# Nanobody variants against the hydrolase M6_Spy0533

The target was the hydrolase M6_Spy0533 from Fusobacterium, possibly a single domain of it: MKLIAMDLDGTLLTKDKRVSDFNRDILNRKSNEGIELVIASGRDLYSIVDLTGCLNVKYHICFNGAKIYKNRELIYSKSMDRGICLDILERAVEMGLNYSATAGKEVHFTKIDPEYVKEYGTNKELEFFHITDGKPLGREFEKMVFVGDAERFKKLRKYVTAKYEKELNIFGSGDGVMDIVNIQCGKGTALKLVAEDIGIDVGQTMAFGDNENDLSMLDTAGCPVIMANAAEELKKTEYKRTVTNDENGVGVFVEKFFER

The starting binder was this nanobody (VHH), numbered sequentially rather than by an antibody scheme: QLQLQESGPGLVKPSETLSLTCTVSGGSVLTEGGFVGWIRQPPGKGLEWIGHIYDDGEIGYNPSLENRVTISVDTSKNQFSLKLSSVTAADTAVYYCARLGRENRGQKFKFYRGQGTLVTVSS

In silico complex, binder last:
């Protein structure tokens, strides 16, 4: 194995949103031995860095694969068609959903939970545009995030799937948030791009995840590992297993794997 | 240029109330569509959102803190404040005030965070 790819929330991070000393020490030791550490998350770069600055990470896969950074410089970005974005935002507003949407340094929002800090971190270079009149502005957004309830998400998902199933990926969650990115984006596709940039085969990669947005990365990696706290859908796979995120499952598995 | 400055005691005794003020200069404490709020970072941990107040007065608190936290705005002094009651050693952290708001008459908003102030909860 020459690369370890890790999801953040529910995988590398404990429930109190930190990297444990055990995981840090094990992972940084492997990095010093020449193994690449890669973070793959729905979050943007600064949010990831705020949480994982104790780790030696060169590559950050952001926005579920819509952005990839190497040494904190953007090396890959994939956006959605302006007209498609505008149509979806207009429909979401009609359905009573709030949104935030990111195009480069530009963030458009209606009214969202200040947990956008969770999404974007403390990046002072971002410019936020408040949409107050119910009239979305179109951009080639890398990611659109919708906030609302399950019934409204069902309606929006049905609309987007019926019209744009070949264009877009939708990542829903039970916490009142739904993300939309380009169909070409995913943690698996991003892992392939990172592996190509390093010059290794994806078969030489190990990956850890806990949720549906991790499946493409797990399916791509040579050594896929699921957390004990993983979603039921992941538990139906025959992938290798480790203990929970709070029990340092990443570090526990990595230590045992390389012991051999 | 808009600036945020935290002020308040650096040491608080257990069971007492932690009280901080953020003074905003170079712009209004609240603008239409904006909010102010508080973030903290305990030693060796990630950032934790404490709570916020929107320009329309809507307030949201982190559920883990909501029974102990009060955030308020004083527009006449261009300040906003944090009170966290019944503190323990677990509340030792660097506390940051934060603002999302308009910088000029356009639609552009900027997120600002203060430099942070360490508050230690200790006997």
């Amino acid at each position: 194995m020459k690369l370890i790819a890790m999801d953040l929330d529910g995988t590398l991070l404990t429930k109190d949103k930190r990297v444990s000393d055990f995981n840090r020490d094990i992972l940084n030791r492997k990095s010093n031995e020449g193994i690449e550490l890669v973070i793959a998350s729905g979050r943007d770069l600064y949010s990831i860095v705020d949480l994982t600055g104790c780790l030696n990470v060169k590559y950050h896969i952001c926005f579920n694969g819509a952005k990839i950074y190497k040494n904190r410089e953007l090396i890959y970005s994939k956006s959605m068609d302006r007209g498609i974005c505008l149509d979806i935002l207009e429909r979401a507003v009609e359905m009573g959903l709030n949104y935030s949407a990111t195009a480069g340094k530009e963030v458009h929002f209606t009214k969202i939970d200040p947990e956008y800090v969770k999404e974007y971190g403390t990046n002072k270079e971002l410019e936020f545009f408040h949409i107050t009149d119910g009239k979305p502005l179109g951009r080639e957004f890398e990611k659109m995030v919708f906030v609302g309830d399950a019934e409204r998400f069902k309606k929006l998902r049905k609309y987007v799937t019926a019209k744009y199933e070949k264009e877009l990926n939708i990542f829903g969650s039970g916490d009142g948030v739904m993300d939309i990115v380009n169909i070409q984006c995913g943690k698996g596709t991003a892992l392939k791009l990172v592996a190509e940039d390093i010059g290794i085969d994806v078969g030489q990669t190990m990956a850890f995840g806990d949720n549906e947005n991790d499946l493409s990365m797990l399916d791509t990696a040579g050594c896929p590992v699921i957390m004990a706290n993983a979603a039921e859908e992941l538990k139906k796979t025959e992938y290798k297993r480790t203990v929970t995120n709070d029990e340092n499952g990443v570090g526990v598995f990595v230590e045992k794997f390389f012991e051999r | 240029q808009l600036q945020l400055q935290e002020s308040g005691p650096g040491l608080v005794k257990p069971s007492e109330t932690l009280s901080l003020t953020c003074t905003v200069s170079g712009g209004s404490v609240l603008t239409e569509g904006g909010f102010v709020g508080w973030i903290r970072q305990p030693p060796g941990k990630g950032l934790e959102w404490i709570g916020h107040i929107y320009d329309d007065g809507e307030i949201g608190y982190n559920p883990s803190l909501e029974n102990r936290v009060t955030i308020s705005v004083d527009t006449s002094k261009n300040q906003f404040s944090l009170k966290l009651s019944s503190v323990t050693a677990a509340d030792t952290a660097v506390y940051y005030c934060a603002r999302l708001g308009r910088e000029n008459r356009g639609q552009k908003f900027k997120f600002y965070r203060g430099q942070g102030t360490l508050v230690t909860v200790s006997s």

All structures and binding effects described here came from computation, and none was measured.

## CDR3 and the surface around target Phe128

The first candidate changed Phe111 to Ser in the binder's CDR3, and binding to the target was predicted to be impaired. The phenylalanine ring had rested against target Tyr116, Val117 and Phe128. With serine, the binder could not be placed reliably, probably because so small and polar a side chain could not cover that hydrophobic patch. The starting design remained the baseline, the best design so far.

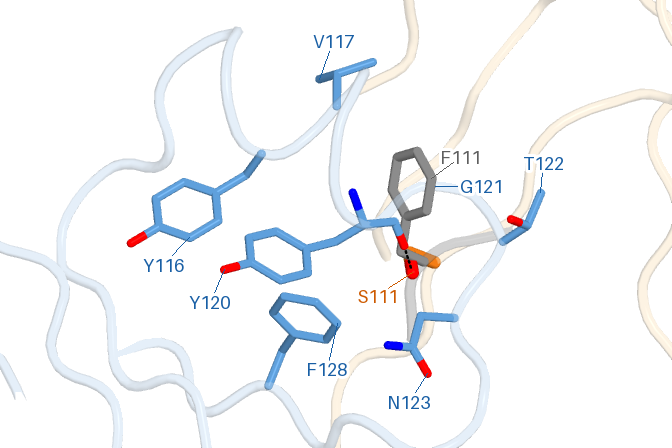
Binder Phe111 (gray) to Ser (orange), with target residues in blue, including Tyr116, Val117 and Phe128. Here and below, any dashes link polar atoms that lie close in one sampled model; the text counts only contacts that most of the models share.

The next variant carried Phe109 to Ile, also in CDR3; its predicted affinity roughly matched the baseline's. Isoleucine still touched the target's own Phe109 and Phe128 and kept the backbone hydrogen bond to Phe128. Contact with target His130 was lost, as was that between binder Lys108 and target Phe129. A branched hydrophobic side chain apparently served about as well as the ring, but the mutation was not kept.

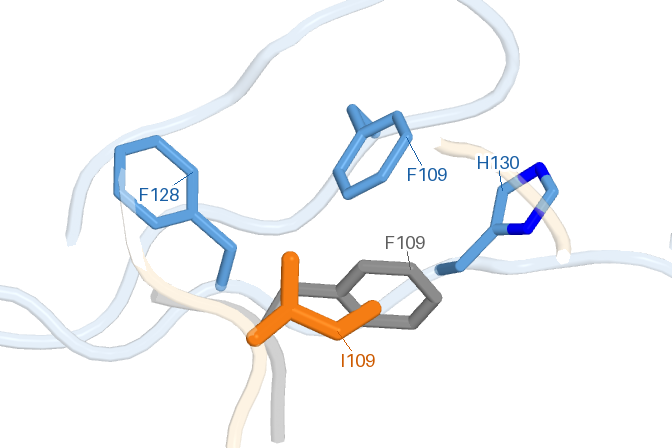
Binder Phe109 to Ile, beside target Phe109, Phe128 and His130.

Incorporating Phe111 to Tyr in CDR3 was predicted to boost affinity. The ring stayed against target Val117 and Phe128 while exchanging Tyr116 for Tyr120 and Gly121, and binder Trp49 gained contact with target Lys118. Tyrosine retains a broad aromatic face and adds a polar tip, which may have suited the end of this target helix. This candidate became the baseline.

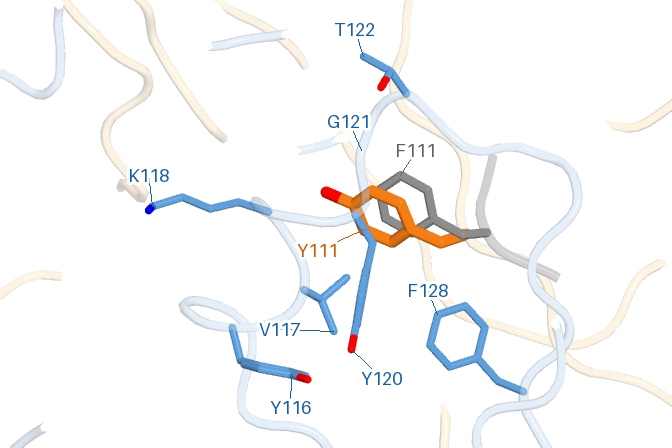
Binder Phe111 to Tyr, among target residues including Val117, Tyr120, Gly121 and Phe128.

With Leu100 to Phe in CDR3, modelled binding was greatly improved. In the baseline, leucine had touched target Ile112 and Phe128; phenylalanine also reached target Phe109 and Val117, and likely filled this hydrophobic cluster more completely. Elsewhere, binder Asp56 formed a salt bridge with target Lys111 and binder Tyr111 reached target Thr122, although binder Phe109 lost both its packing and its backbone hydrogen bond with target Phe128. Phe100 joined Tyr111 in the baseline.

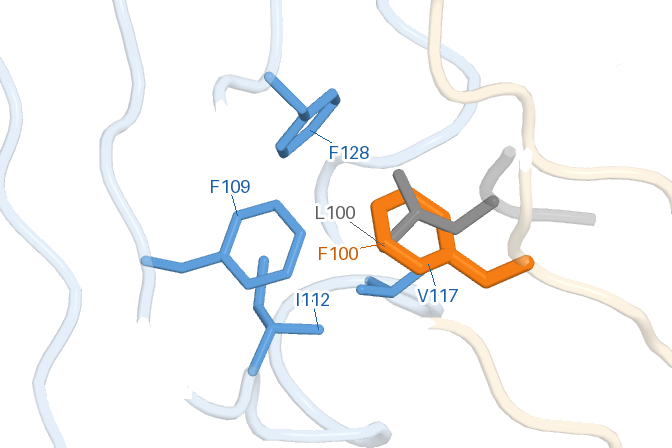
Binder Leu100 to Phe, with target Phe109, Ile112, Val117 and Phe128.

## The target stretch from Lys111 to Thr122

Another variant had Glu58 to Asp in CDR2; its computed affinity was about level with the baseline's. Both acids formed a salt bridge with Lys111, in a target loop. The long, flexible lysine could presumably accommodate a partner shorter by one carbon. The baseline kept Glu58.

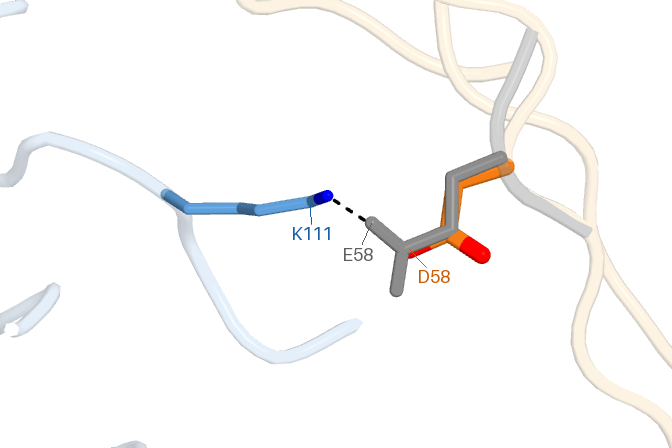
Binder Glu58 to Asp, next to target Lys111.

Introducing Phe35 to Thr in CDR1 was predicted to reduce affinity. Phenylalanine had lain across target Ile112, Pro114 and Val117, where a loop enters the helix, whereas threonine only grazed Ile112 and Val117. Other contacts rearranged, with binder Tyr54 trading target Pro114 for Ile112. Threonine seemed too small to cover this nonpolar surface, and Phe35 stayed.

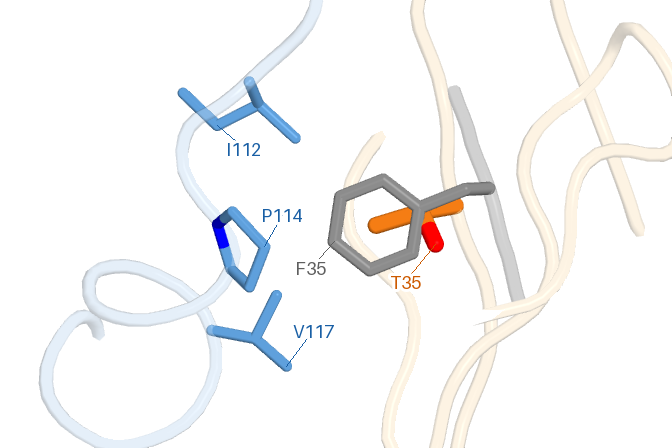
Binder Phe35 to Thr, with target Ile112, Pro114 and Val117.

Predicted binding was severely impaired by Asp56 to Tyr in CDR2. The aspartate's salt bridge with target Lys111 gave way to a glancing contact, and the return of binder Phe109's packing and backbone hydrogen bond with target Phe128 did not compensate. Losing the charge probably contributed, and the bulky ring may have added a cost of its own. The mutation was dropped.

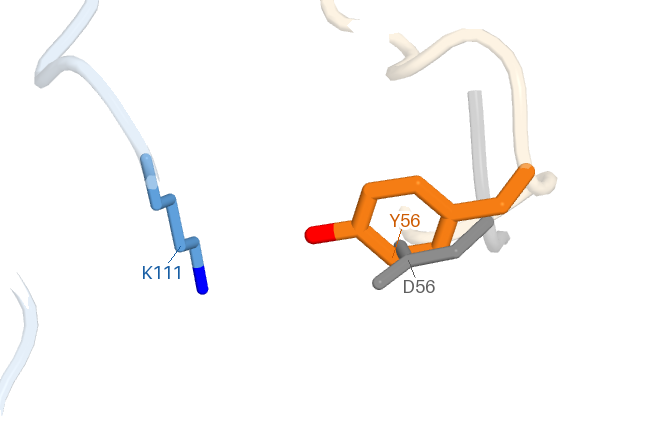
Binder Asp56 to Tyr, near target Lys111.

The following candidate carried Tyr111 to Asn in CDR3; its expected affinity fell far below the baseline's. In this baseline the tyrosine lay along target Val117, Lys118, Gly121 and Thr122. Asparagine merely brushed Gly121, and binder Trp49 lost contact with target Glu115. A polar group without the ring's reach appeared insufficient, so Tyr111 was retained.

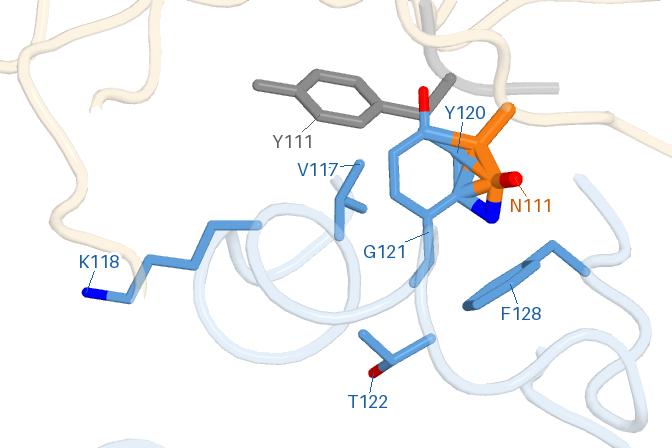
Binder Tyr111 to Asn, among target residues including Val117, Lys118, Gly121 and Thr122.

Incorporating Asp56 to Ser in CDR2 lowered the computed affinity. Serine made no lasting contact with the target, so the salt bridge to target Lys111 was again absent. The penalty was milder than with tyrosine, consistent with one cost for removing the charge and another for adding bulk. Asp56 stayed in the baseline.

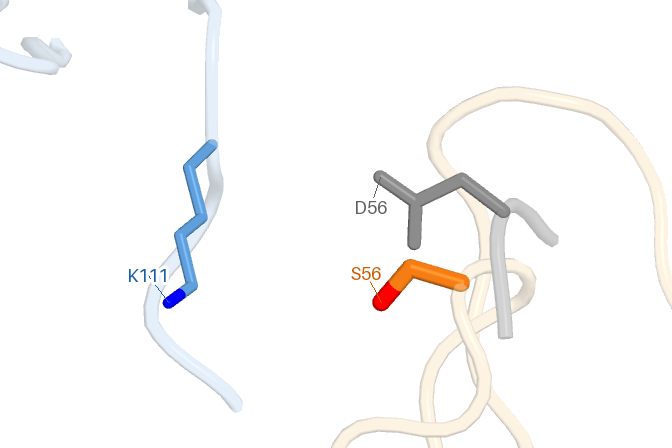
Binder Asp56 to Ser, shown with target Lys111.

## CDR3 along the target's strands and helix

Binding under Arg102 to Gln, in CDR3, was predicted to weaken. Arginine had only skimmed target His130, and glutamine had no consistent partner, while binder Gly46 gained a backbone hydrogen bond with target Asp16. These contacts did not explain the decline, though a longer-range attraction between arginine and the target's acidic residues might have mattered. Arg102 was kept.

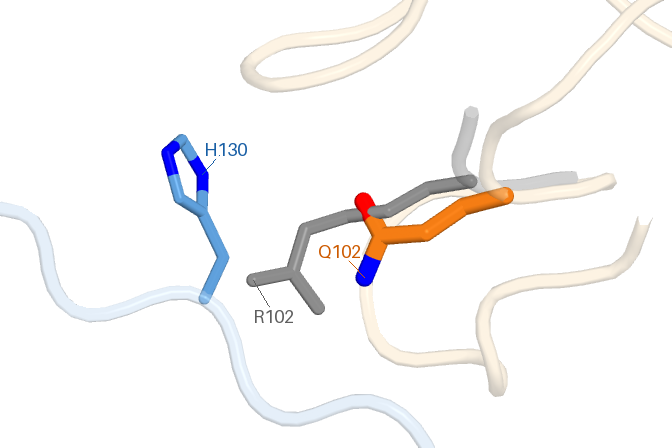
Binder Arg102 to Gln, shown with target His130.

The next variant placed Phe100 to Trp in CDR3; its predicted affinity was much the same as the baseline's. Tryptophan met the same target residues, Phe109, Ile112, Val117 and Phe128, while binder Trp49 lost touch with target Glu115 and Lys118. The cluster seemed to accept a larger aromatic side chain without rewarding it, and the baseline kept Phe100.

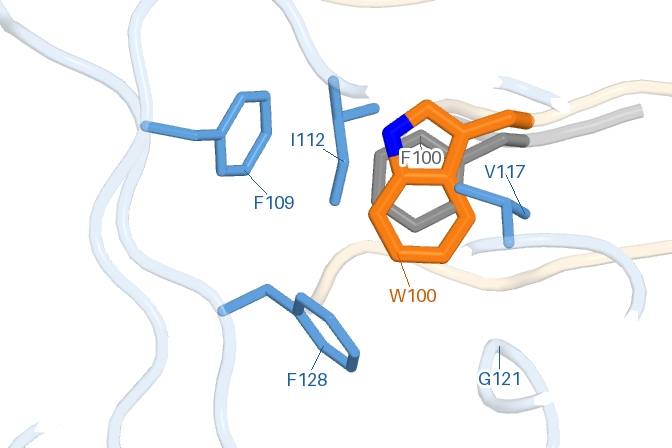
Binder Phe100 to Trp, with target Phe109, Ile112, Val117, Gly121 and Phe128.

Introducing Tyr111 to His in CDR3 was predicted to cut affinity sharply. Histidine held on to target Val117 but not to Lys118, Gly121 or Thr122, and the salt bridge between binder Asp56 and target Lys111 disappeared. Binder Phe109 regained its interactions with target Phe128 without making up the loss. The smaller, more polar ring was probably a poor substitute for tyrosine's broad face, and it was not adopted.

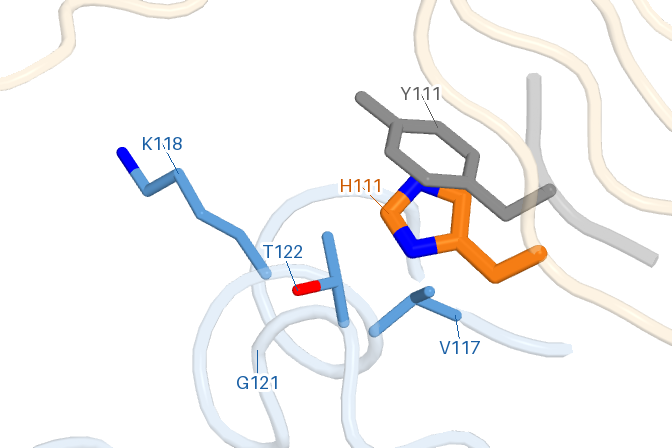
Binder Tyr111 to His, beside target Val117, Lys118, Gly121 and Thr122.

## CDR1 and CDR2 around target Pro114

With Phe35 to Asn in CDR1, modelled binding was greatly impaired. Asparagine sustained none of the ring's contacts with target Ile112, Pro114 and Val117. Binder Trp49 also parted from target Glu115 and Lys118, and binder Phe100 from target Val117. This suggested that a small polar residue here loosened the fit along the whole helix. The baseline was unchanged.

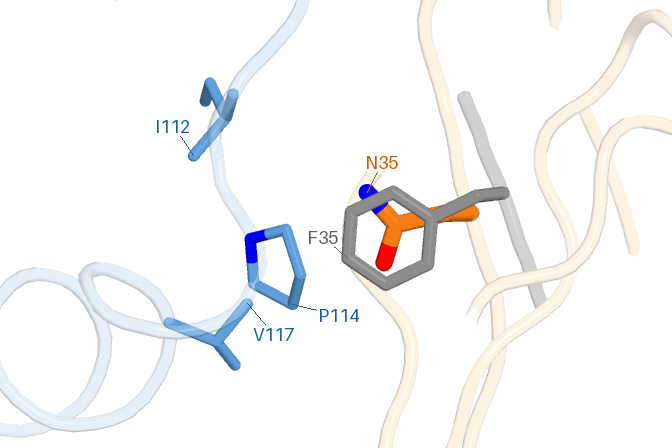
Binder Phe35 to Asn, with target Ile112, Pro114 and Val117.

A further CDR1 variant carried Phe35 to Ile; its computed affinity decreased relative to the baseline. Isoleucine touched target Ile112, Pro114 and Val117, just as phenylalanine had. Some contacts formed elsewhere, but binder Trp49, Tyr54 and Asp56 lost their links to target Glu115, Pro114 and Lys111, respectively. Hydrophobicity alone seemed insufficient, perhaps because a flat ring seated the neighbouring residues better than a branched chain did. Phe35 was retained.

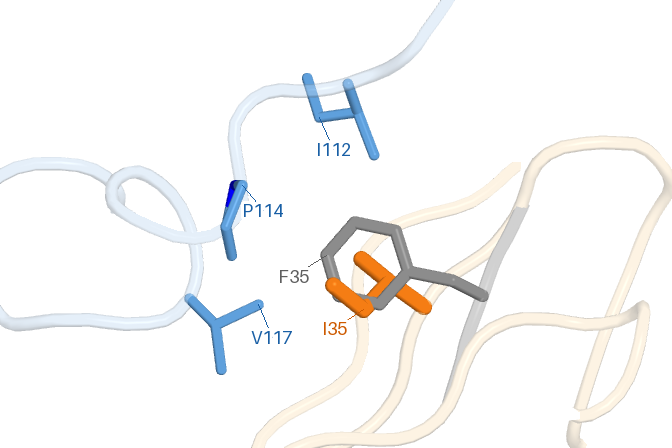
Binder Phe35 to Ile, beside target Ile112, Pro114 and Val117.

Incorporating Tyr54 to Glu in CDR2 was expected to reduce affinity. Tyrosine had leaned on target Lys111 and Pro114 and formed a hydrogen bond to the backbone of target Ile112. Glutamate kept only the Pro114 contact, the binder shifted on the target, and binder Asp56 lost its salt bridge. Besides removing the ring and hydroxyl, the mutation may have crowded negative charge beside binder Asp56 and Glu58. It was not carried forward.

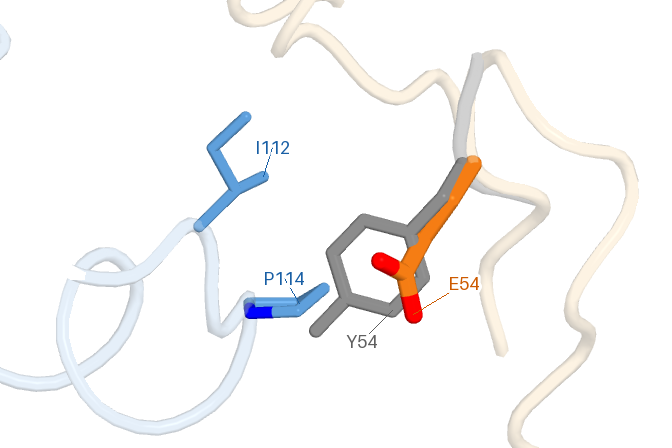
Binder Tyr54 to Glu, with the old binder laid onto the new pose, near target Ile112 and Pro114.

## The target strands bearing Phe109 and His130

Binding under Gly33 to Thr, in CDR1, was predicted to improve. Glycine had been at the very edge of contact with target Phe109 and His130, whereas threonine settled against His130, plausibly filling a small gap. Salt bridges appeared from binder Lys45 to target Asp16 and from binder Arg102 to target Asp133, and binder Arg113 met target Thr122. The gain came even though binder Asp56 lost its bridge to target Lys111 and binder Phe100 its contact with target Val117. Thr33 entered the baseline.

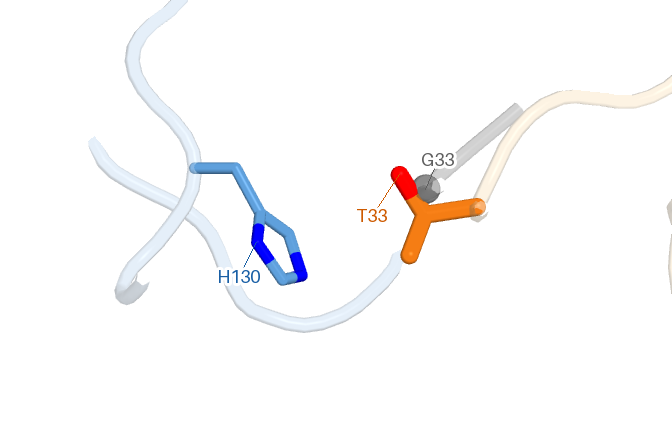
Binder Gly33 to Thr, next to target His130.

The variant Phe100 to Leu restored the starting residue at this CDR3 position; its predicted affinity dropped far below the baseline's. Leucine touched target Phe109 and Phe128 but missed Ile112, which binder Phe35 also released, and binder Arg102 lost its bridge to target Asp133. New backbone hydrogen bonds from binder Gln107 and Phe109 to target His130 and Phe128 did not compensate. Filling the hydrophobic cluster again appeared to matter more than backbone pairing, and Phe100 stayed.

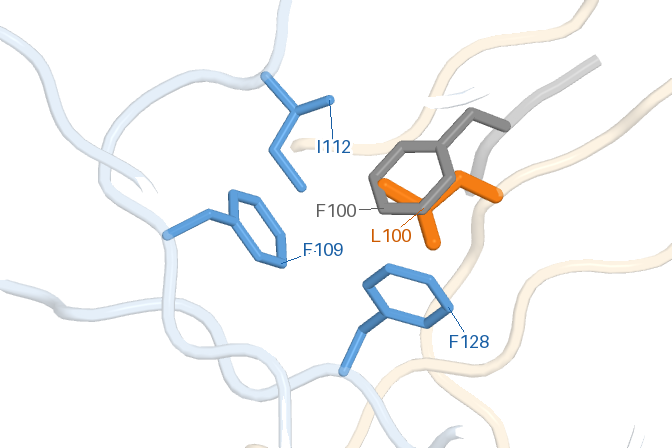
Binder Phe100 to Leu, with target Phe109, Ile112 and Phe128.

## The interface as a whole

The best design combined Gly33 to Thr, Leu100 to Phe and Phe111 to Tyr, and ranked far above the start in predicted binding, with a confidently modelled interface. Its sequence was: QLQLQESGPGLVKPSETLSLTCTVSGGSVLTETGFVGWIRQPPGKGLEWIGHIYDDGEIGYNPSLENRVTISVDTSKNQFSLKLSSVTAADTAVYYCARFGRENRGQKFKYYRGQGTLVTVSS

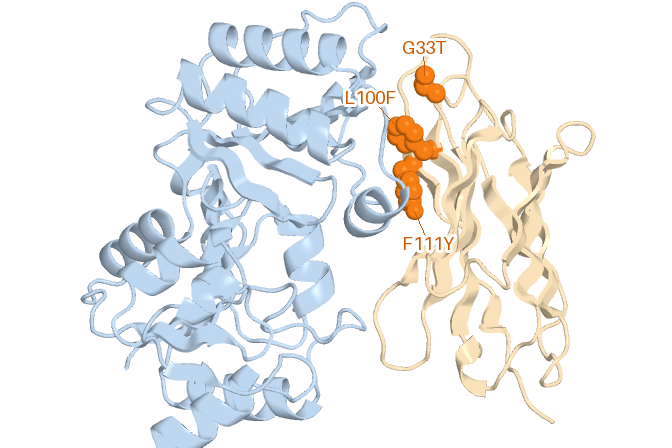
The whole final complex, with the target pale blue, the binder pale orange and the side chains that differ from the start as orange spheres.

The predictions favored large aromatic side chains at binder positions 35, 100 and 111. Phe35 covered target Ile112, Pro114 and Val117, and outranked isoleucine, threonine and especially asparagine. Position 100, facing target Phe109, Ile112 and Phe128, did about equally well with phenylalanine or tryptophan and much worse with leucine. At position 111, along target Val117, Gly121 and Thr122, tyrosine was preferred to phenylalanine, while serine, asparagine and histidine were all costly.

Around this core, the predictions favored threonine over glycine at binder position 33, against target His130, and tyrosine over glutamate at 54, beside target Pro114. Near target Lys111, either acid served at binder position 58, and aspartate was preferred at 56, although its salt bridge was absent from the final model. Arginine outranked glutamine at binder position 102, and position 109 accepted either phenylalanine or isoleucine.

The changes to avoid, by these predictions, were shrinking the core rings, removing the charge of binder Asp56 or Arg102, and giving up hydrophobic packing in return for backbone hydrogen bonds along the target strand.